# Side-chain swaps in a minibinder for Regulator of RpoS

The target is Regulator of RpoS from Candidatus Brocadiales.

Target sequence: MKLKAIVLEDNDSLRTLIYGILKDRGYEVHAFSEPFLSPLCHDREFPCPEGHTCPNIIITDIDMPNMTGFEFIEYQKSKGCKIQNIGIMSGRWTSENIKHAKRLACHMFNKPFKIGEVKKWLDECEKELDRNSKLIDMQTSC

Starting binder sequence: MTEEERDIAEVLRLLARLLDDDRLVTDEDLAEFAEAARRVIRNYSPEAIERLRRAMDAYFDAFLAR

The two are predicted to dock like this:
């Protein structure tokens, strides 16, 4: 089963870059310039946290028209999505936004950033996802 | 080397620069990449655009092999 990733970024070049990195790591990638283009913003009943439509990774900007990256993430969590690997990008990390990211357990990227920071973060996410898959396999003997 | 091949090579050179682990991905770098990509999209056939896409995919594959 392919891991799923959502990318929300209005800069076409940066969105393409992140899309390519994720695609070549084997993700099923859905990339949008704003949150309302994402199927996750539509009013659909989301299944249990282990549902196949819930993404394994979200990478988003903070500042987008109509809905911030924080509001998008909070909306997904309020509908039952148990996503744990969330990266948030900003060129300006205010103390309020830092507190908000910590409350949501998001990884913070400072723009401009090095692509190596994204790769390192993805390596850490993938270790966690692989470990959780192995724990689930050990627990599913019934 | 054809003009198309030169323009595609420029997109790949700029992509390689964006994928340097130690380089900041600045707005200027992103804009330069976008302009090079737009030149290919505007000036050449759908077959050339597909050649660009395949070349970029191959470059990403090599990047991940590191």
């Amino acid at each position: 089963m392919k891991l799923k990733a959502i990318v929300l970024e209005d800069n076409d070049s940066l969105r393409t870059l992140i899309y390519g990195i994720l695609k070549d790591r084997g993700y099923e990638v859905h990339a949008f310039s704003e949150p309302f283009l994402s199927p996750l913003c539509h009013d659909r009943e989301f299944p249990c946290p282990e549902g196949h439509t819930c993404p394994n990774i979200i990478i988003t900007d903070i500042d987008m028209p109509n809905m911030t990256g924080f509001e998008f993430i909070e909306y997904q969590k309020s509908k039952g999505c148990k996503i744990q690997n969330i990266g948030i990008m900003s060129g300006r990390w205010t103390s309020e936004n830092i507190k908000h990211a910590k409350r949501l357990a998001c990884h913070m990227f400072n723009k401009p950033f090095k692509i190596g920071e994204v790769k390192k973060w993805l390596d850490e996410c993938e270790k966690e996802l692989d470990r959780n898959s192995k724990l689930i396999d050990m627990q599913t003997s019934c | 080397m054809t003009e198309e091949e030169r323009d595609i090579a420029e997109v790949l050179r700029l992509l390689a620069r964006l994928l340097d682990d130690d380089r900041l991905v600045t707005d200027e770098d992103l804009a330069e990449f976008a302009e090079a990509a737009r030149r290919v999209i505007r000036n050449y056939s759908p077959e050339a655009i597909e050649r660009l896409r395949r070349a970029m995919d191959a470059y990403f594959d090599a990047f991940l092999a590191r």

All structures and binding outcomes here are computational predictions, and none has been measured.

## The binder's first loop and third helix

The first variant is R23P/F63W. The binder's Arg23, in the loop after helix 1, grazes the target's Phe113, Lys114 and Ile115, while its Phe63, in helix 3, rests against target Lys119. I'd call this pair a heavy loser for predicted binding, so the starting sequence remains the working design, the one each new variant is built on. No reliable bound arrangement emerges. Proline may distort the loop or tryptophan may be too bulky, but the two effects can't be separated.

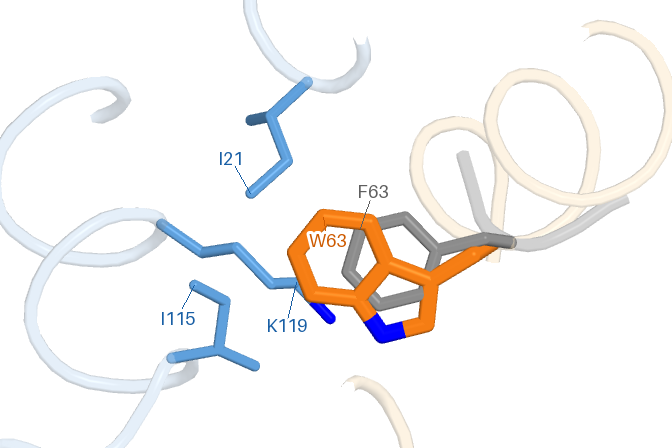
F63W, overlaid on the earlier pose, with the old side chain gray, the new one orange and target Ile21, Ile115 and Lys119 blue. Here and below, any dashes link polar atoms that lie close in one sampled model; the text counts only contacts that most of the models share.

T26V changes a loop threonine that lightly touches the target's Pro112. Of the working design and this variant, the better predicted binder is by far the working design. The variant has no dependable placement on the target. Valine resembles threonine in shape but lacks its hydroxyl, which may be needed to cap the start of helix 2.

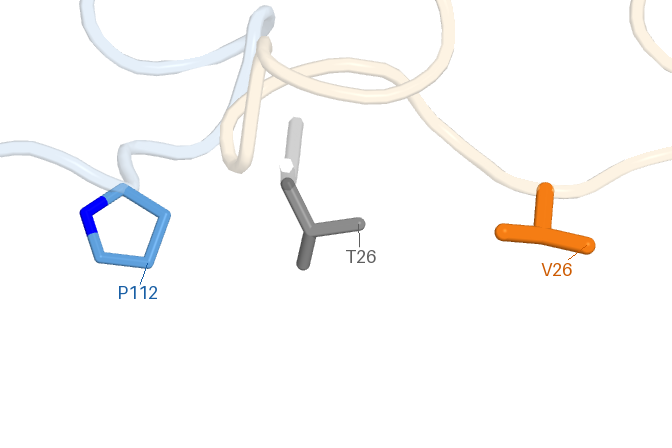
T26V, overlaid on the earlier pose, beside target Pro112.

F60H replaces a helix 3 ring that lies across the target's Leu17, Gly20, Ile21 and Asp24. Predicted binding stays about level, and the swap is not kept. The binder shifts, His60 reaches only target Gly20 and Asp24, and binder Phe63 leaves target Lys119. A flat ring may be a passable substitute, though the contacts don't explain why these losses cost so little.

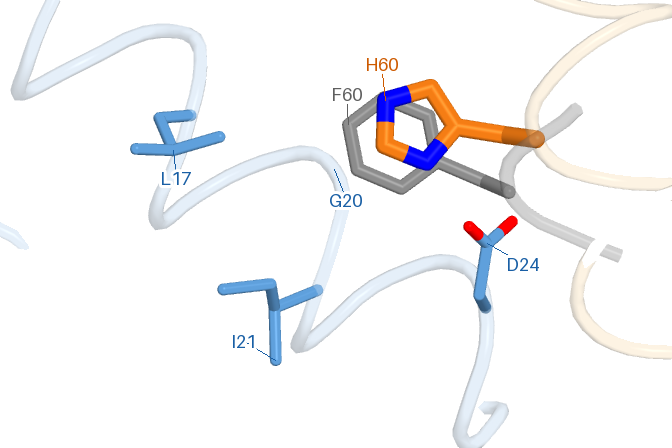
F60H with target Leu17, Gly20, Ile21 and Asp24.

L24V shortens a loop leucine that sits against the target's Pro112, Phe113 and Lys114. I'd call it a loser for modelled binding. Val24 keeps Pro112 and Lys114 but misses Phe113, and binder Phe63 loses its contact with target Lys119. Leucine's extra reach probably helps the two loops fit together.

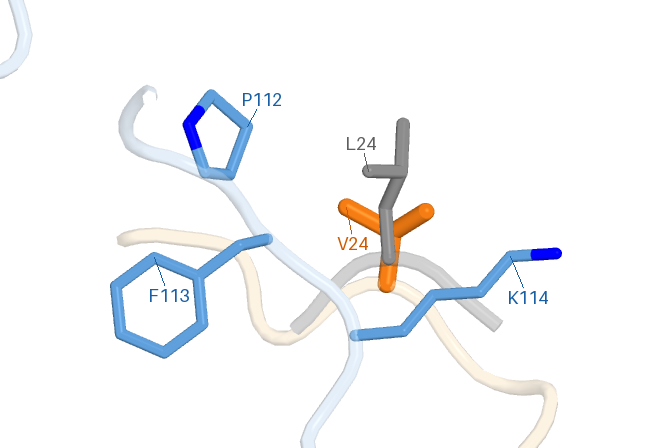
L24V with target Pro112, Phe113 and Lys114.

D21E/F60N alters the Phe60 ring along with the binder's Asp21, a loop residue that touches target Gly116 and forms a salt bridge with target Lys119. Of the two designs, the working design is expected to bind better. Glu21 retains the bridge and adds a backbone hydrogen bond with Gly116, but Asn60 only brushes target Asp24, and binder Leu19 parts from target Ile21. Lost hydrophobic packing is the likelier cause, although neither swap is tested alone.

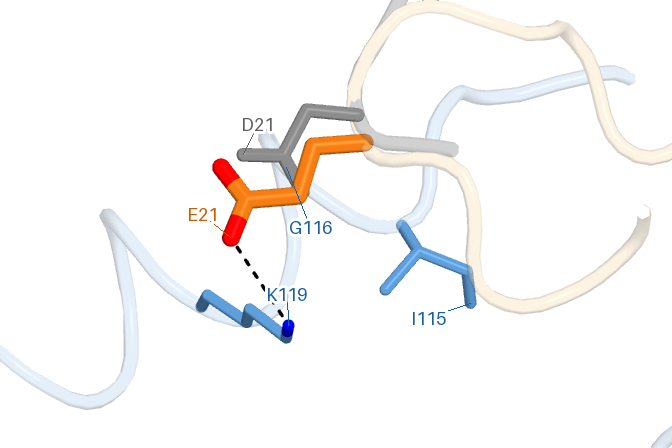
D21E with target Ile115, Gly116 and Lys119.

D57Y replaces a helix 3 aspartate that makes a salt bridge with the target's Lys23. Computed binding drops. Tyr57 leans on target Tyr19 instead, and that aromatic contact apparently fails to repay the lost charge pair. Binder Phe60 also slips away from target Asp24.

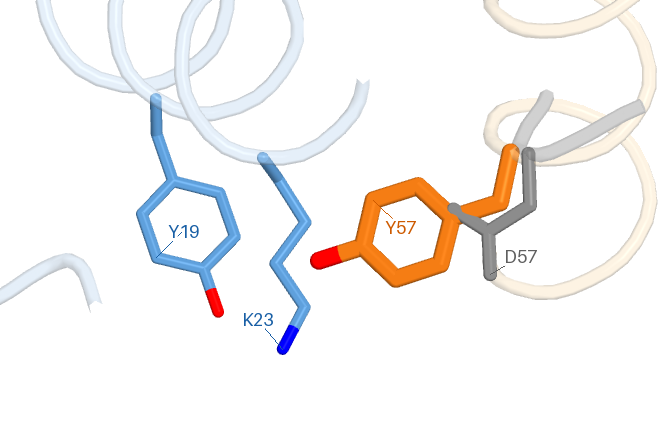
D57Y with target Tyr19 and Lys23.

## Along the target helix from Ser13 to Ile21

D20L/A34S changes two binder residues at the margins: loop Asp20 skims the target's Ile115, and Ala34 in helix 2 skims its Ser13. I'd call this pair a predicted winner, and it becomes the working design. Leu20 still hardly touches Ile115, while the backbone of Ser34 hydrogen-bonds to Ser13. Binder Phe63 now settles against target Ile21 and Ile115 and bonds through its backbone to target Lys119, as binder Asp21 gives up its packing and salt bridge with that lysine. Better seating of Phe63 may explain the gain, but neither swap can claim it alone.

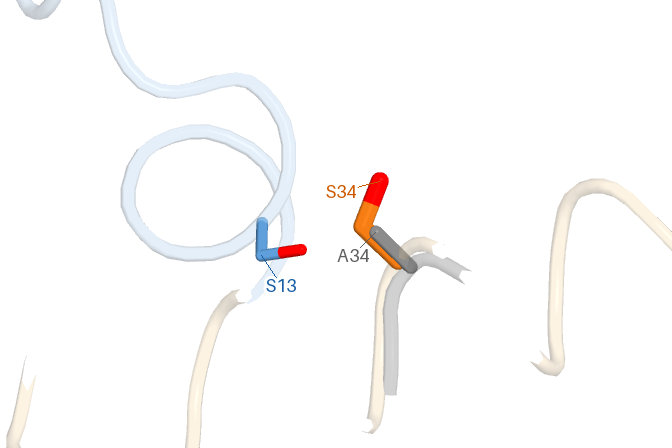
A34S beside target Ser13.

In L19I/F33L, the old Leu19 of helix 1 lies on the target's Leu17 and Ile21, and the old Phe33 of helix 2 covers target Ser13. Between this variant and the working design, the prediction favors the working design by a wide margin. No trustworthy complex is obtained. Isoleucine's branching near the backbone or the loss of the ring could upset how the binder's helices pack.

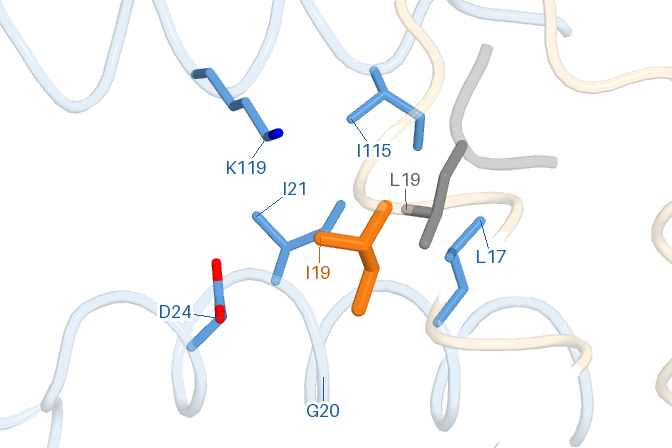
L19I with target Leu17, Gly20, Ile21, Asp24, Ile115 and Lys119.

## Around the target's Asp24 and Lys119

M56T/R66K swaps Met56 in helix 3, which just reaches the target's Thr16, and the terminal Arg66, whose backbone hydrogen-bonds to target Lys119. Predicted binding drops sharply. Neither new residue stays in touch with the target. Binder Phe63 loses its packing with target Ile21 and Ile115 and its hydrogen bond to Lys119, although binder Asp21 regains its salt bridge. Threonine suits helices less well than methionine and may unsettle helix 3, but the terminal swap could contribute too.

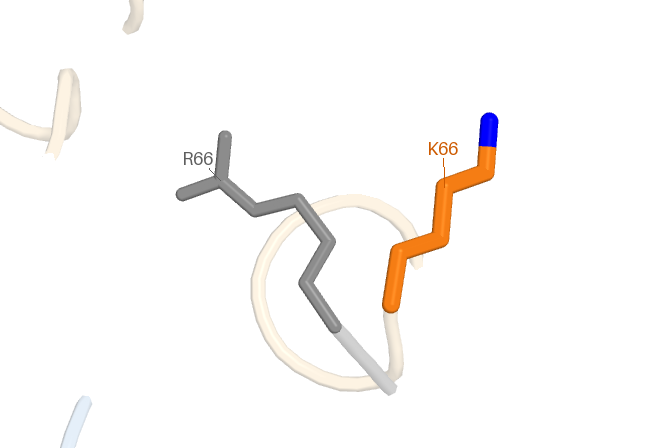
R66K, with the old binder overlaid on the new pose and no target residue near enough to draw.

L64K puts a positive charge where a helix 3 leucine rests on the target's Asp24 and Arg25. I'd call it a loser for computed binding. Lys64 stays against Asp24 and hydrogen-bonds to its backbone, but forms no salt bridge and loses Arg25. Repulsion from that arginine may outweigh any attraction to the aspartate.

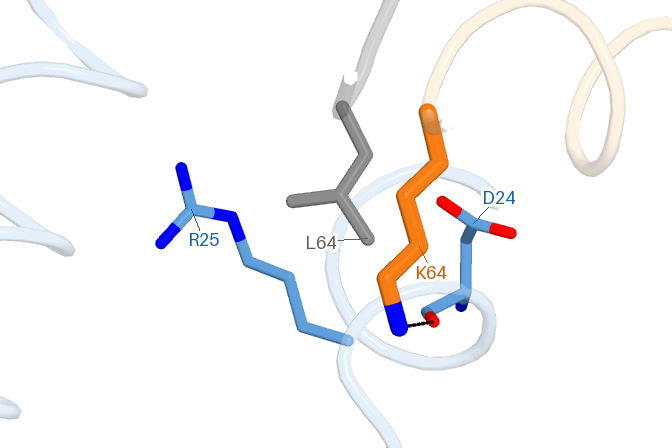
L64K with target Asp24 and Arg25.

D61R reverses the charge of the binder's Asp61, which sits in helix 3 close to the similarly negative target Asp24. The better predicted binder of the two is the variant, which becomes the working design. Arg61 makes only glancing contact with Asp24, so relief of repulsion seems the likeliest reason. Elsewhere, binder Asp21 recovers its packing and salt bridge with target Lys119. The binder's Leu64 takes up contact with target Ile21 as its Phe60 and Phe63 let go, and Phe60 also leaves target Asp24.

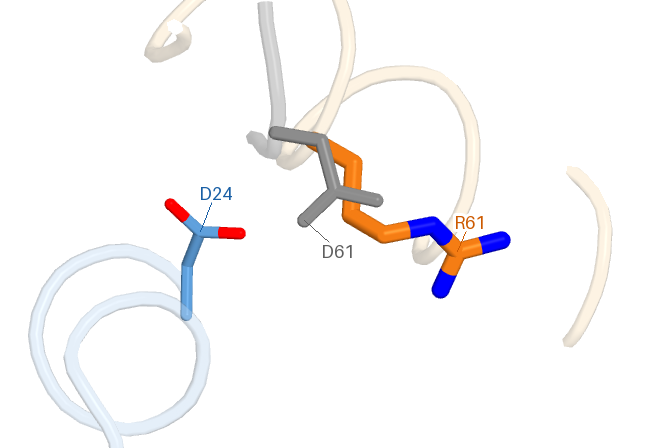
D61R beside target Asp24.

D21W/V25Y brings two aromatic residues into the loop. The binder's Asp21 holds target Gly116 by a backbone hydrogen bond and Lys119 by a salt bridge. Its Val25 nestles against target Leu17 and Ile115 and pairs backbones with Phe113. Given these swaps, modelled binding falls. Trp21 keeps the same neighbors without either polar link, while Tyr25 moves onto target Leu14, Pro112 and Phe113 and loses the backbone bond. Binder Leu19 also leaves target Leu17. New contacts, including those from helix 2 to target Asn11 and Thr16, apparently cannot replace the loop's original fit.

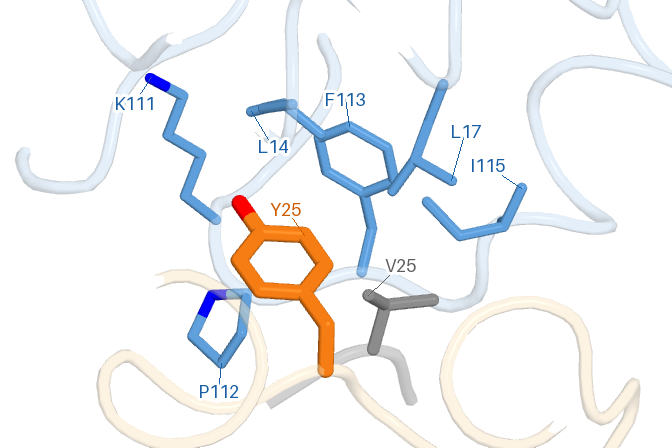
V25Y with target Leu14, Leu17, Lys111, Pro112, Phe113 and Ile115.

S34G/L64S shrinks the binder's Ser34, whose backbone bonds to target Ser13, and its Leu64, now lying against target Ile21, Asp24 and Lys119. I'd call the pair a winner for predicted binding, and both swaps are carried forward. Gly34 keeps the backbone bond, which needs no side chain, and Ser64 hydrogen-bonds to Asp24. The binder's Leu19 and Phe60 regain target Ile21, and its Phe63 again bonds to Lys119, though its Asp21 loses packing there. A small hydroxyl may suit the target's aspartate and let helix 3 settle, but the credit belongs to the pair.

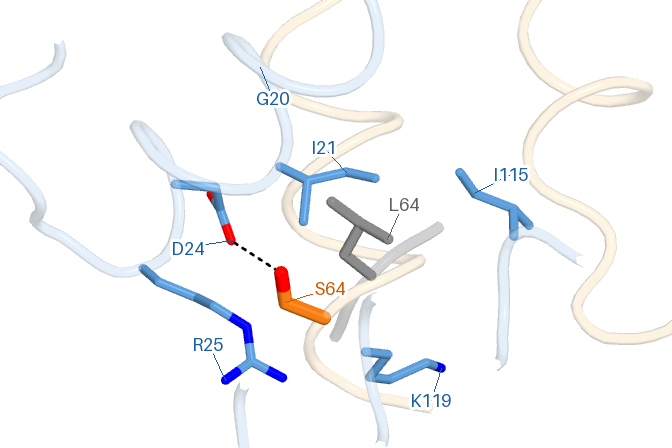
L64S with target Gly20, Ile21, Asp24, Arg25, Ile115 and Lys119.

## The rings of helix 3 and the helix 2 edge

R23P/F63V changes Arg23, still skirting target residues Phe113 to Ile115, and Phe63, now seated on target Ile21, Ile115 and Lys119. Of the two designs, the working design is expected to bind far better. The variant cannot be placed with confidence. Both variants with Pro23 end this way, but both also remove Phe63, so a strained loop and a poorly filled hydrophobic patch each remain plausible.

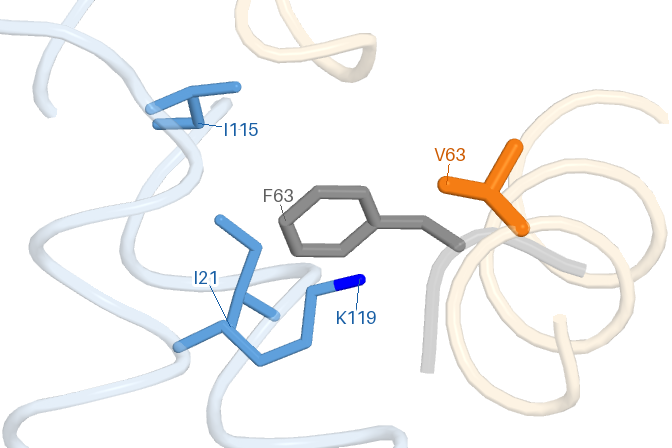
F63V, overlaid on the earlier pose, with target Ile21, Ile115 and Lys119.

D21E/F60T lengthens the aspartate linked to target Gly116 and Lys119 and replaces the ring spanning target Leu17, Gly20, Ile21 and Asp24. Computed binding declines. Glu21 preserves the polar links and adds packing against Lys119, whereas Thr60 touches only Gly20, and binder Leu19 loses target Ile21. As with asparagine earlier, the contacts suggest that position 60 is responsible, without clearing glutamate.

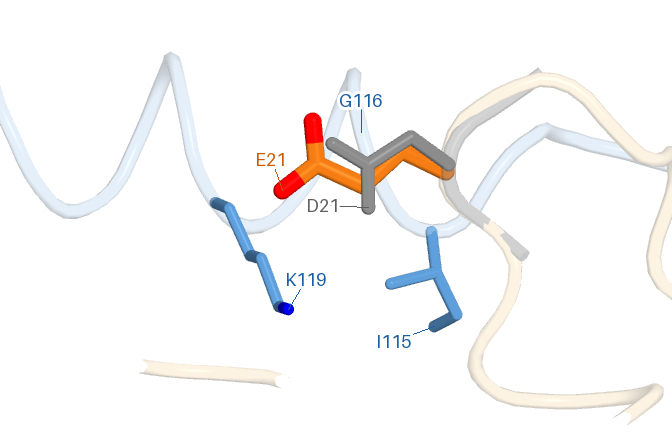
D21E with target Ile115, Gly116 and Lys119.

F33Q/G34N places two amides in helix 2, where Phe33 leans on the target's Ser13 and the backbone of Gly34 bonds to it. I'd call this a predicted loser. Gln33 still touches Ser13, and Asn34 adds hydrogen bonds to target Asn11 and Ser13. However, binder Leu30 loses its own bond to Ser13 while gaining contact with Asn11, and the salt bridge from binder Asp21 breaks. Exposed hydrogen bonds compete with water, so the new ones may be worth less than what is lost.

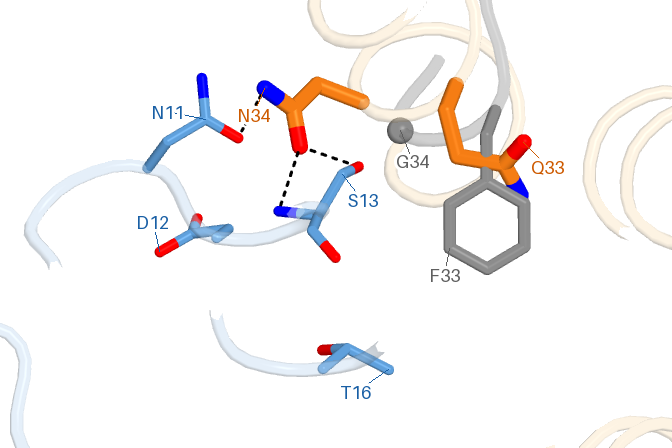
G34N and F33Q with target Asn11, Asp12, Ser13 and Thr16.

A16G/L20D changes Ala16 in helix 1, which has no lasting target contact, and returns Leu20, at the fringe of target Ile115, to aspartate. Neither the variant nor the working design is the clearly better predicted binder, so the working design stands. Gly16 stays out of contact, and Asp20 is as peripheral as the leucine was. This hints that position 20 mattered little in the earlier D20L/A34S gain, though the glycine swap clouds the comparison.

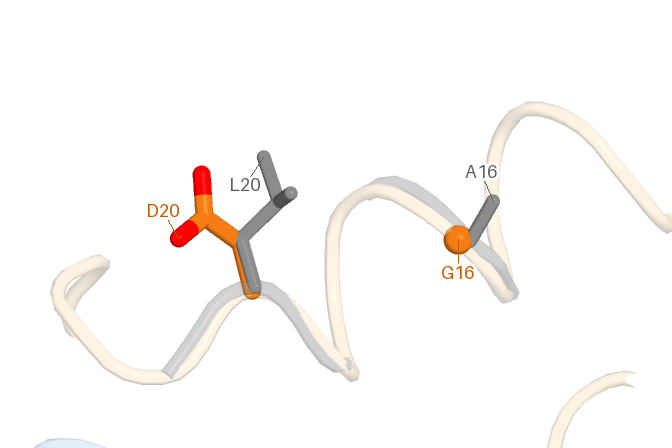
L20D and A16G, with no target residue near enough to draw.

L30A/F60L trims two hydrophobic side chains. The binder's Leu30, in helix 2, lies against target Ser13 and Leu14 and bonds to Ser13 through its backbone, while its Phe60 covers the target patch from Leu17 to Asp24. Predicted binding falls steeply, and no convincing bound pose remains. Reducing the packing of two helices at once may leave too little to hold the binder in place, though each swap's share is unknown.

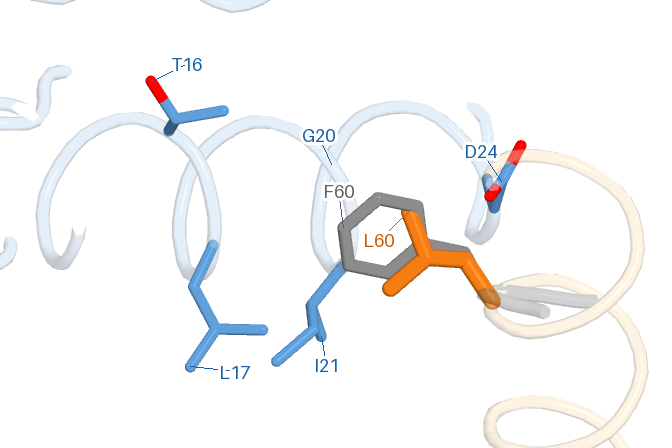
F60L with target Thr16, Leu17, Gly20, Ile21 and Asp24.

F60E substitutes an acid for the ring on target Leu17, Gly20, Ile21 and Asp24. I'd call it a severe loser for modelled binding. Glu60 contacts only Gly20, and binder Leu19 again loses target Ile21. A carboxylate is probably costly here both because it faces a hydrophobic surface and because the target's Asp24 is nearby.

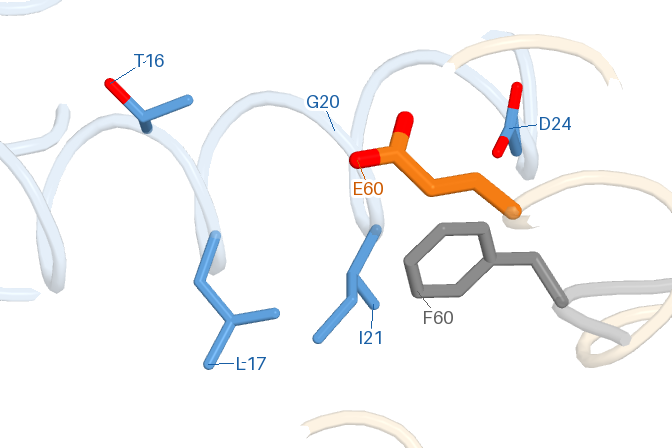
F60E with target Thr16, Leu17, Gly20, Ile21 and Asp24.

## The interface as a whole

The best design carries D20L/A34G/D61R/L64S relative to the start and is predicted to bind far better, with a confidently modelled interface.

Its sequence is: MTEEERDIAEVLRLLARLLLDDRLVTDEDLAEFGEAARRVIRNYSPEAIERLRRAMDAYFRAFSAR

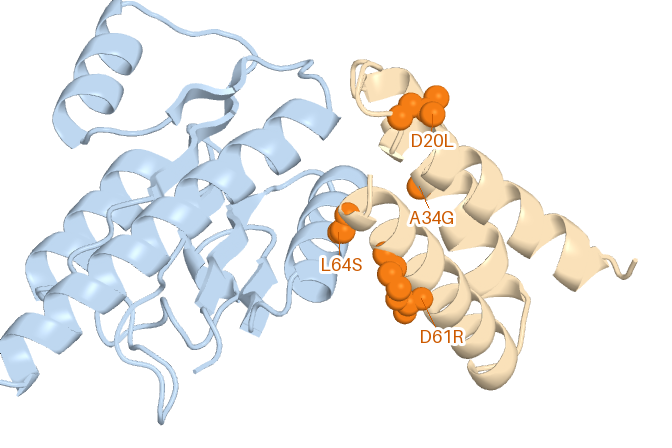
The final complex, with the target pale blue, the binder pale orange and the side chains that differ from the start as orange spheres.

The predictions favor a binder that covers the target's Leu17, Ile21 and Ile115 with hydrophobic side chains, here Leu18, Leu19, Val25, Phe60 and Phe63. Binder position 60 does best with a ring: histidine roughly matches phenylalanine, glutamate does far worse, and the paired variants carrying asparagine, threonine or leucine all lose ground.

In the binder's loop, they favor leucine over valine at 24, a compact Val25 that pairs backbones with target Phe113, and Asp21 facing target Gly116 and Lys119. Thr26 is worth keeping despite its slight contact, and Pro23 and bulky aromatics at 21 and 25 appear only in poorer variants. In helix 2, the preferred arrangement is Leu30 and Phe33 against target Ser13, with a small residue at 34 whose backbone makes the hydrogen bond.

Along helix 3, the predictions favor keeping Met56 and Asp57 and, near the target's Asp24, placing arginine at 61 and a small polar residue at 64. They disfavor acids at binder positions 60 and 61, lysine at 64, and extra polar contacts gained at the expense of hydrophobic packing on the target's Leu17 and Ile21.